Engineer: How does a nanobody grip a surface where small polar serines lie alongside hydrophobic side chains and charges of both signs? That is the problem posed by this site on a LysR family transcriptional regulator from Gammaproteobacteria.

The target sequence is: MSSKKILQEPAARYFLEVVRSGSISEAASRLNVASSAISRQIAKLEASLDTLLFERTARGMQPSAAGELLAAYALRVQMDSDRLFR

The starting nanobody is: QVQLVESGGGLAKPGGSLRLSCVATGTISSIDAMGWYRQAPGKDRELVAEIGSGGRIFYADSVKGRFTISRDDAKNAVYLQMSDLKSEDTAVYYCNILLRFDGSRSWGDQHYWGQGTRVTVSS

Computed backbone of the complex, before any changes:
């Protein structure tokens, strides 16, 4: 339940693209936005949740456990929204 | 701690050129992205150009074809070659770097900003 406010645009879209891309700079390029705008949105999400959404692993930057849960939730909301607005 | 030193700003006539430079010094890990933002009086700061470690480059539509960004990773430097300058390019230009995520801090803490260098384009 702690993630209900996270669905506010553009935070969900930016967060999901970082998950897909594996870096802020790549996500920024794909979304055609400033990397600083993405970083600010992720920092706000992390502050809101009082946890980090990414971790450095042997494979590089990956979602944390909290990040995986948030990504699944954000994807579900995005898909529901797409169905309503075609 | 990281310090950014910008240079190259100043007065130009319309149609003229300037080259901005920014060098990062201090304790610098891996840099993910380097870029230039600008802020005109009464407006919000906007991205002008950004170059990632993979070489992908973004330009704002208003500067495409006129500005060229490049980086020198050996010097931790980023440059903006500004050509065909227009009065609308008048602004304070800020260097920004994004350090690669190290897992220990929020993403907000991974960006560093310069003090800014003023560019004035006027007849």
């Amino acid at each position: 339940m702690s993630s209900k406010k996270i669905l506010q645009e553009p935070a969900a879209r930016y967060f999901l693209e970082v998950v897909r891309s594996g870096s802020i700079s790549e996500a920024a390029s794909r979304l055609n936005v400033a990397s600083s705008a993405i970083s600010r949105q992720i920092a706000k999400l992390e502050a809101s949740l009082d946890t980090l959404l990414f971790e450095r692993t042997a494979r590089g930057m990956q979602p944390s456990a909290a990040g995986e849960l948030l990504a699944a939730y954000a994807l579900r909301v995005q898909m529901d929204s797409d169905r309503l607005f075609r | 701690q990281v310090q950014l030193v910008e240079s190259g700003g100043g007065l130009a006539k319309p149609g003229g050129s300037l080259r901005l430079s920014c060098v990062a010094t201090g304790t610098i890990s891996s840099i993910d992205a380097m870029g230039w933002y600008r802020q005109a009086p009464g407006k919000d700061r906007e991205l002008v150009a950004e170059i990632g470690s993979g070489g992908r480059i973004f330009y704002a539509d208003s500067v495409k074809g006129r500005f060229t960004i490049s980086r020198d990773d050996a010097k931790n430097a980023v440059y903006l070659q500004m050509s065909d300058l227009k009065s609308e390019d008048t602004a304070v230009y800020y260097c920004n770097i994004l350090l690669r995520f190290d897992g220990s801090r929020s993403w907000g803490d991974q960006h560093y900003w310069g003090q800014g260098t003023r560019v004035t384009v006027s007849s």

Analyst: Burying a polar group costs it its water, so packing has to be balanced against hydrogen bonding. All structures and outcomes here are computed, not measured. Residues are numbered sequentially along each chain, with no antibody numbering scheme. Every swap is in the binder, and each variant is compared with the current lead, initially the starting design.

Engineer: What does methionine in place of Leu98, in CDR3, do?

Analyst: It is predicted to be tolerated, with no real change. Leucine rests against the target's Ile24, and the more flexible methionine also reaches Ser35 and Ser36. The extra contact brings no evident benefit, so leucine stays.

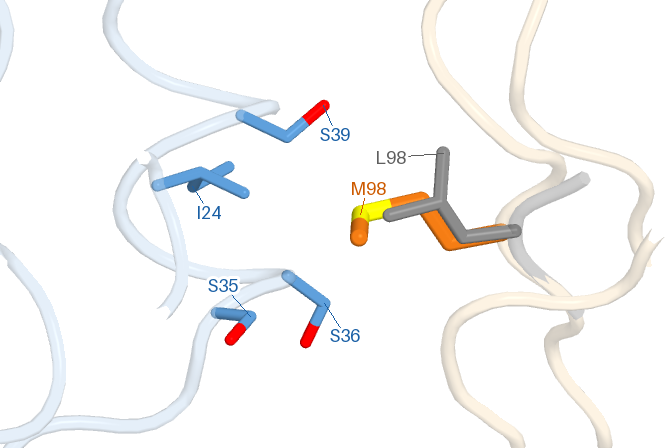
Methionine in place of Leu98 near target Ile24, Ser35 and Ser36, with the old side chain gray, the new one orange and target residues blue. Each close-up shows one of several predicted models, with close polar atoms joined by dashes; the text follows the consensus of the predictions, so the two can differ.

Engineer: How about asparagine in place of Glu50, histidine in place of both Arg56 and Phe58, all in CDR2, and glutamine in place of Asp102 in CDR3?

Analyst: That combination is predicted to be severely damaging, leaving no reliable binding pose. In the current lead, the binder's Glu50 hydrogen-bonds to target Ser35, its Arg56 forms a salt bridge with target Glu26, and its Phe58 lies against target Asn32. Asp102 only grazes the target. Disturbing so much of CDR2 may be the cause, but no single swap can be blamed.

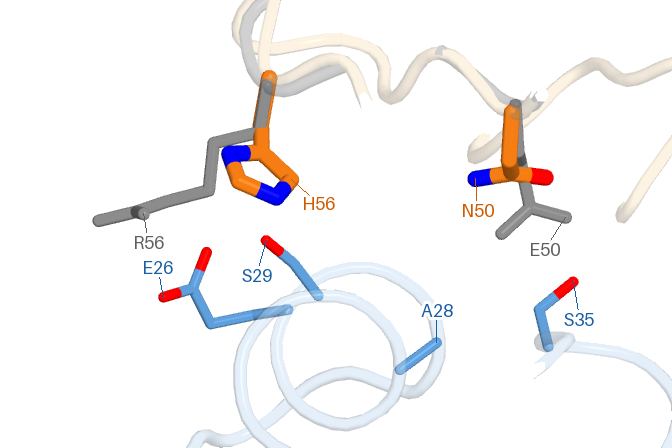
Histidine in place of binder Arg56 and asparagine in place of Glu50, with target Glu26, Ala28, Ser29 and Ser35.

Engineer: And glutamate in place of Gly52, in CDR2?

Analyst: The swap is predicted to be advantageous. Glycine hardly reaches the target's Ser25, whereas glutamate hydrogen-bonds to its Ser35, and a carboxylate is a natural partner for a hydroxyl. The binder's Tyr37 also gains contact with target Arg40, and its Phe101 with target Arg56. This variant becomes the current lead.

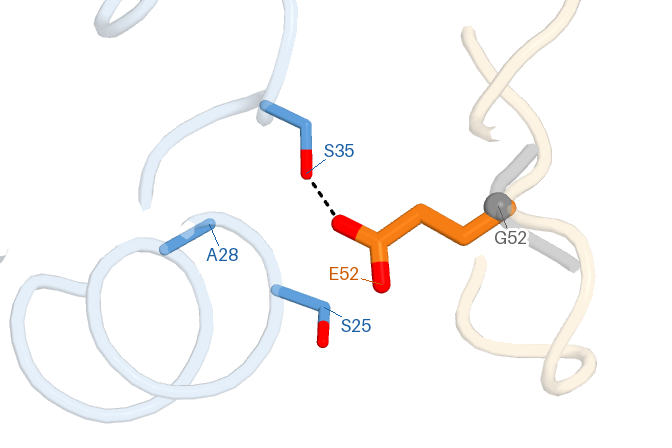
Glutamate in place of Gly52, with target Ser25, Ala28 and Ser35.

Engineer: Suppose we have proline in place of Glu50, valine in place of Phe58, serine in place of Asp102 and alanine in place of Gly103?

Analyst: Heavy damage is predicted, and no convincing complex emerges. The binder's Glu50 hydrogen-bonds to the backbone of target Ser35 and Ser36, which proline's side chain cannot do. Its Phe58 covers target Val33 and Ala34, where valine would offer less surface. The two CDR3 residues make only glancing contact, so the CDR2 swaps are the likelier culprits.

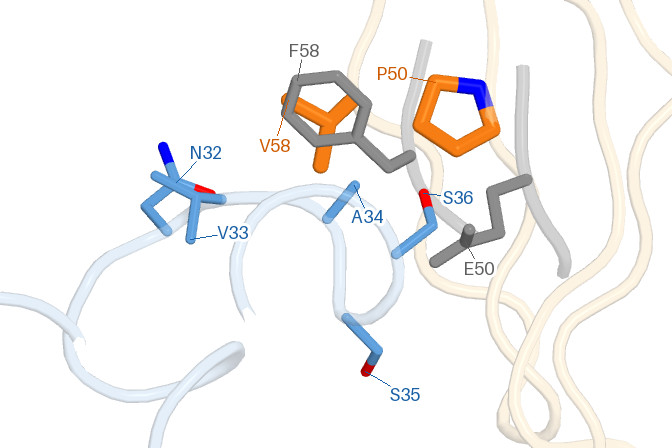
Proline in place of Glu50 and valine in place of Phe58, with target Asn32 through Ser36.

Engineer: What about aspartate in place of Phe101, in CDR3?

Analyst: It is predicted to be damaging. The phenylalanine sits against the target's Phe54, Glu55, Arg56 and Met61, while its backbone hydrogen-bonds to that arginine. With aspartate the pose becomes uncertain. A short, charged side chain probably makes a poor substitute for a ring beside Phe54 and Met61.

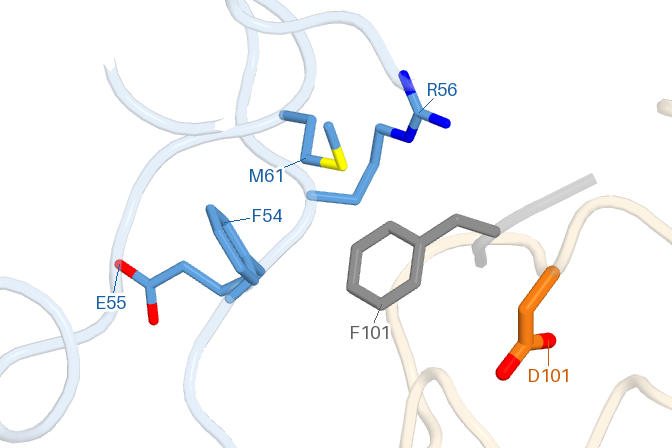
Aspartate in place of Phe101, with target Phe54, Glu55, Arg56 and Met61.

Engineer: How does phenylalanine in place of Trp107, also in CDR3, fare?

Analyst: This one is predicted to be advantageous and is carried forward. Both rings contact the target's Ser39, Ile42, Ala43 and Phe54, and the backbone hydrogen bond to its Glu46 persists. Phenylalanine trades target Met61 for Ile24 in this model, and the binder's His111 now meets target Arg40. The smaller ring may settle more comfortably into this largely hydrophobic patch.

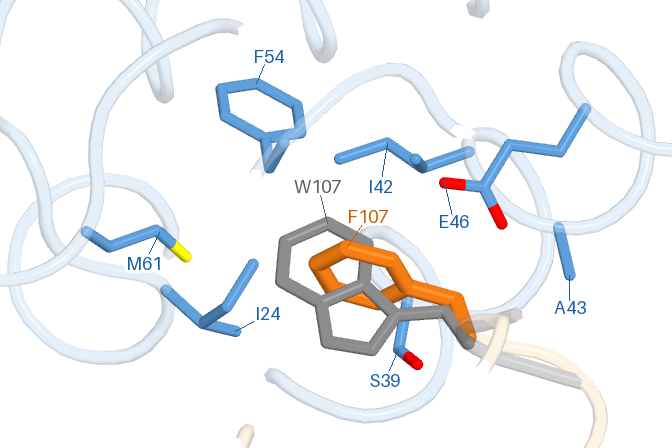
Phenylalanine in place of Trp107, with target Ile24, Ile42, Phe54 and Met61.

Engineer: Take histidine in place of both Arg56 and Phe101, serine in place of Leu98 and valine in place of Arg105. What happens?

Analyst: The set is predicted to be very damaging, and the binder finds no dependable pose. In the current lead, its Arg56 lies along target Ala28 and Ser29 and hydrogen-bonds to the backbone of Val33, a reach histidine may lack. The binder's Leu98 and Phe101 also give way to more polar residues, while Arg105 is peripheral. Their separate effects cannot be untangled.

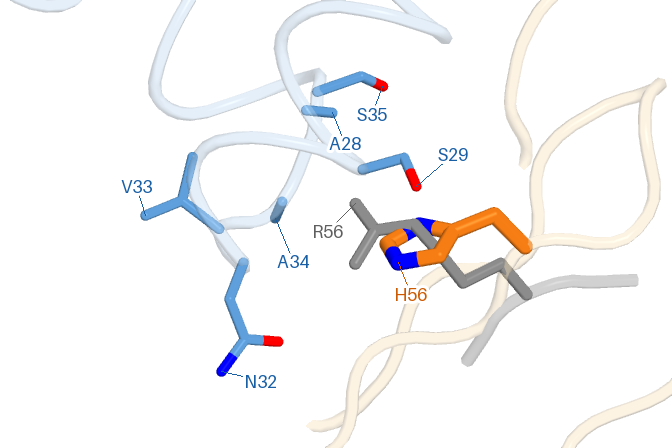
Histidine in place of binder Arg56, with target Ala28, Ser29 and Val33.

Engineer: What comes of methionine in place of Asp102 alone?

Analyst: It is predicted to be tolerated, making no appreciable difference. Either side chain just brushes the target's Arg56, which may be why removing the charge matters so little. The current lead stands.

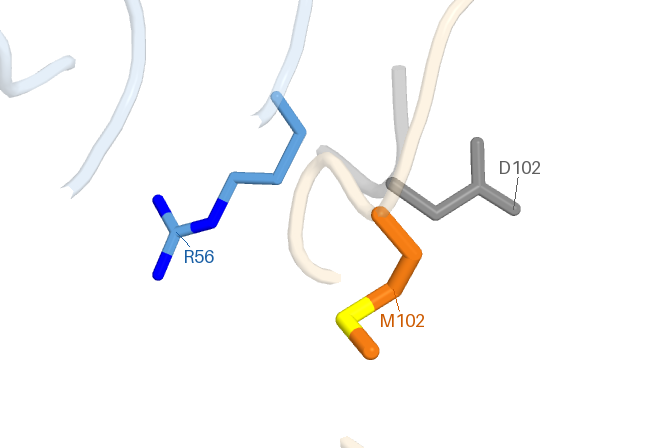
Methionine in place of Asp102, with target Arg56.

Engineer: And methionine in place of His111, toward the end of CDR3?

Analyst: The prediction is that it is advantageous, so it joins the current lead. Histidine contacts the target's Ser36, Ser39 and Arg40 and hydrogen-bonds to Ser39. Methionine gives up that bond and the Ser36 contact, but the binder's framework Trp113 now leans on target Arg40. Arginine has a nonpolar stem, and packing against it may be worth more than the lost bond.

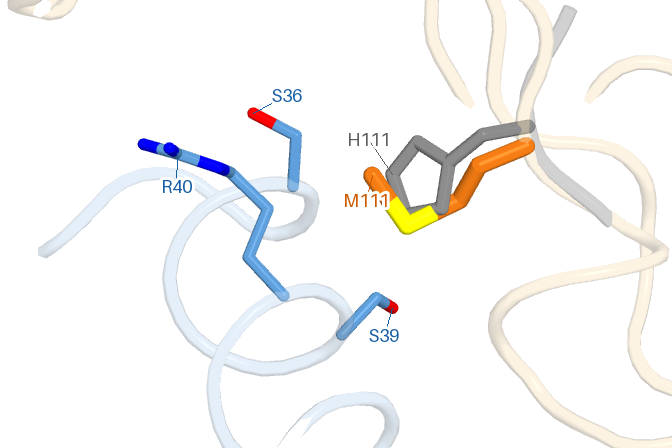
Methionine in place of His111, with target Ser36, Ser39 and Arg40.

Engineer: What does arginine in place of Phe101 do?

Analyst: That swap is predicted to be damaging. Arginine keeps the backbone hydrogen bond to target Arg56 and adds one to the backbone of target Phe54, but the ring's packing across the target's strands is gone. As with aspartate, a charged group seems not to make up for it in this loop.

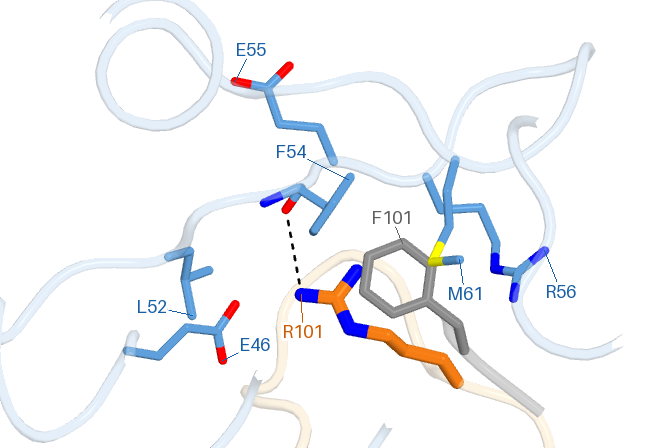
Arginine in place of Phe101, with target Phe54, Glu55, Arg56 and Met61.

Engineer: Consider glutamine in place of Glu52, proline in place of Phe101, tyrosine in place of Arg105 and isoleucine in place of Phe107.

Analyst: Together they are predicted to be strongly damaging. Glutamine preserves the hydrogen bond to target Ser35, and tyrosine stays as marginal as the arginine. Proline, however, loses the packing at position 101 and the backbone bond to target Arg56. Isoleucine loses the target's Ala43, Phe54 and Met61, plus the bond to Glu46. Removing both rings is a plausible explanation, though neither is isolated here.

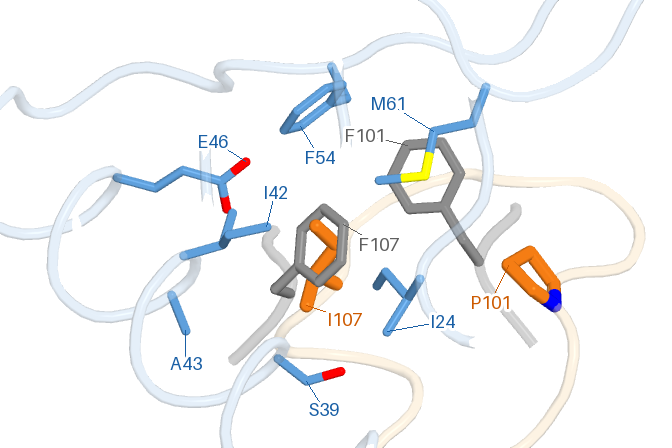
Isoleucine in place of Phe107 and proline in place of Phe101, with target Ile42, Glu46, Phe54 and Met61.

Engineer: What about methionine in place of Asp102, now that the current lead has Met111?

Analyst: Again it is predicted to be tolerated, with essentially no effect. Both residues only skim the target's Arg56, and the swap is not kept.

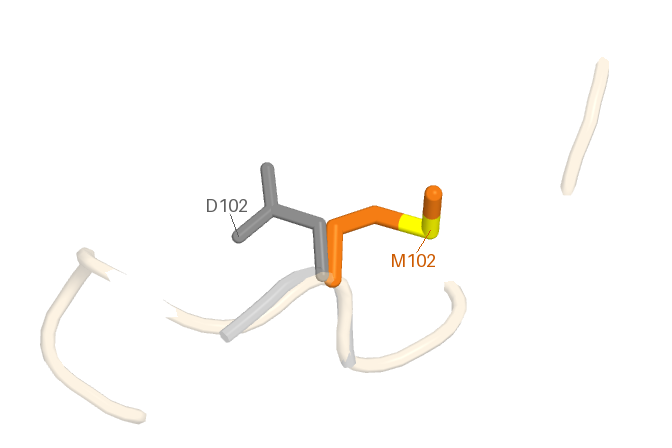
Methionine in place of Asp102, with no target residue close enough to be drawn.

Engineer: Within CDR3, how about arginine in place of both Phe101 and Ser104, methionine in place of Asp102 and tryptophan in place of Ser106?

Analyst: This variant is predicted to be highly advantageous and becomes the current lead. Ser104 has no steady contact and Ser106 very little. In their place, Arg104 lies against the target's Leu52 and Glu55, and Trp106 spreads over its Glu46, Asp50, Thr51 and Leu52. The binder's Met102 now packs against target Arg56 and Thr57, and its CDR1 Asp32 gains a salt bridge to that arginine. Arg101 retains only the backbone bond.

Alone, Arg101 is predicted to hurt and Met102 to change little. The gain may therefore come from the broader coverage by Arg104 and Trp106, or from the swaps acting together.

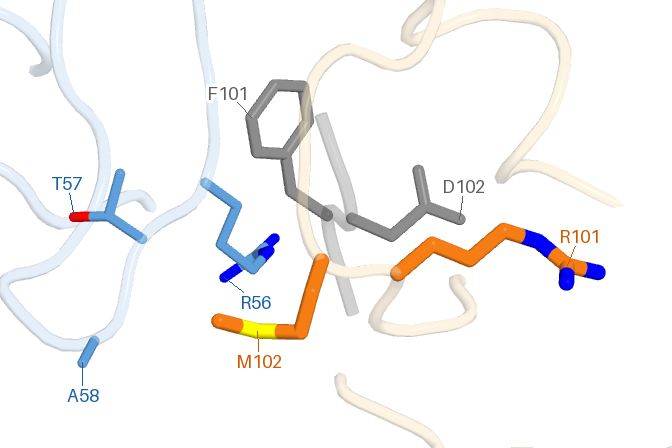
Arginine in place of Phe101 and methionine in place of Asp102, with target Arg56, Thr57 and Ala58.

Engineer: What follows from tyrosine in place of Glu52, lysine in place of Arg56, and glutamate in place of both Arg100 and Gly103?

Analyst: The result is predicted to be badly damaging, with no trustworthy pose. The swaps alter the binder's hydrogen-bonding partners for target Ser35 and Val33, along with Gly103, whose backbone pairs with that of target Arg56. The binder's Arg100 sits near that same positive residue, so glutamate looks attractive there, but any benefit is hidden in this combination.

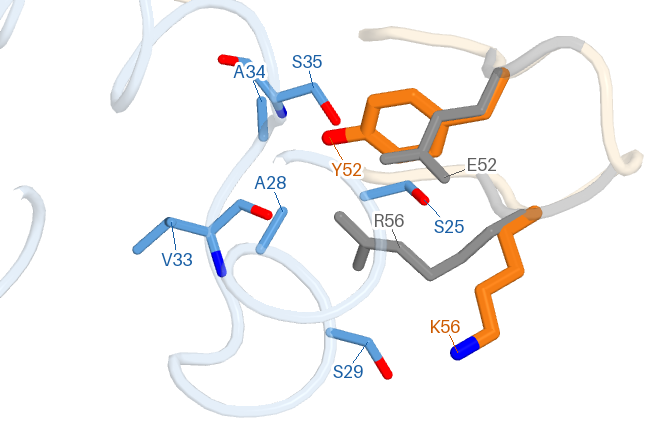
Lysine in place of binder Arg56 and tyrosine in place of Glu52, with target Ala28, Ser29, Val33 and Ser35.

Engineer: And alanine in place of Leu98?

Analyst: It is predicted to be sharply damaging. Leucine now covers the target's Ser35, Ser36 and Ser39, while alanine makes no stable contact. The binder's Tyr37 loses target Ser36, and its Asp32 loses the salt bridge. New hydrogen bonds elsewhere do not compensate. Since methionine is tolerated earlier, the position probably needs enough bulk to fill this space.

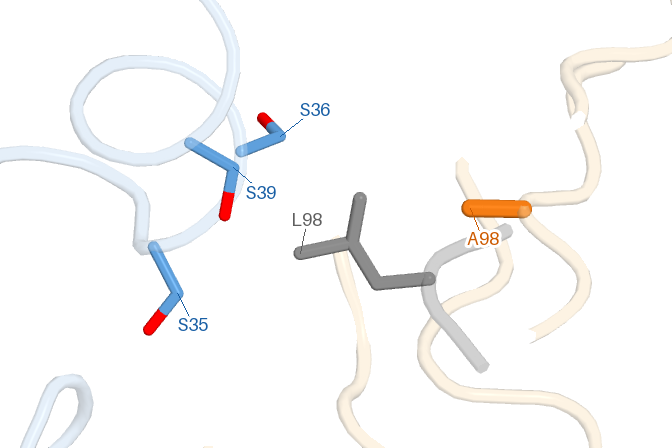
Alanine in place of Leu98, with target Ser35, Ser36 and Ser39.

Engineer: What does isoleucine in place of Phe107 do by itself?

Analyst: A large, damaging effect is predicted. Isoleucine keeps the target's Ser39, Ile42, Ala43 and Glu46, including the backbone hydrogen bond, but loses its Ile24, Phe54 and Met61. Being hydrophobic is apparently not enough, and a ring seems necessary to span the patch.

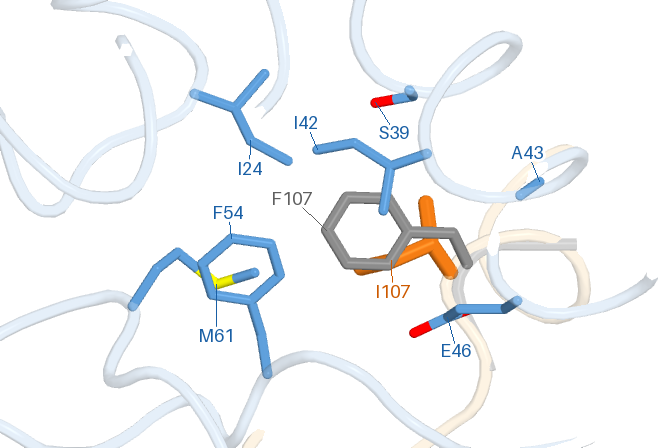
Isoleucine in place of Phe107, with target Ile24, Ile42, Phe54 and Met61.

Engineer: Which design comes out best overall?

Analyst: The one carrying Glu52, Arg101, Met102, Arg104, Trp106, Phe107 and Met111. It is predicted to bind far better than the start, with a confidently modelled interface.

Its sequence is: QVQLVESGGGLAKPGGSLRLSCVATGTISSIDAMGWYRQAPGKDRELVAEIESGGRIFYADSVKGRFTISRDDAKNAVYLQMSDLKSEDTAVYYCNILLRRMGRRWFGDQMYWGQGTRVTVSS

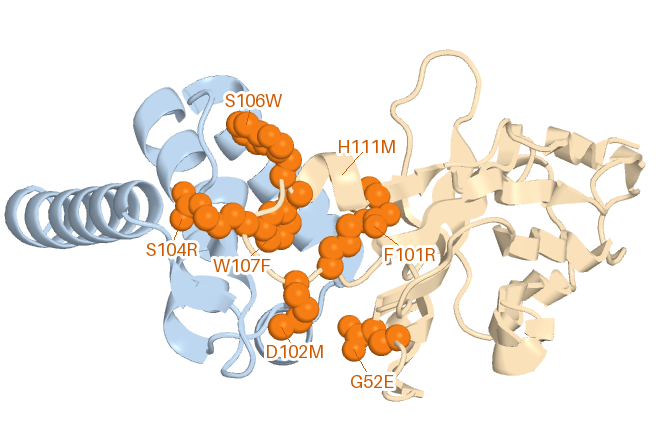
The final complex, with the target pale blue, the binder pale orange and the side chains that differ from the start as orange spheres.

Engineer: So what does this target want from a binder?

Analyst: The predictions favor phenylalanine at binder position 107, against the target's Ile24, Ile42, Phe54 and Met61. They favor a sizeable nonpolar residue at 98 over the target's serines, methionine at 111 beside its Arg40, and glutamate at 52 to hydrogen-bond with its Ser35. The binder's Arg101, Met102, Arg104 and Trp106 are favored as a set, extending coverage around target Leu52 and Arg56. Its Glu50, Arg56 and Phe58 appear worth preserving, although they change only in combinations.

The predictions argue against shrinking position 98 to alanine, removing the ring at 107, or putting a charge at 101 without the accompanying loop changes.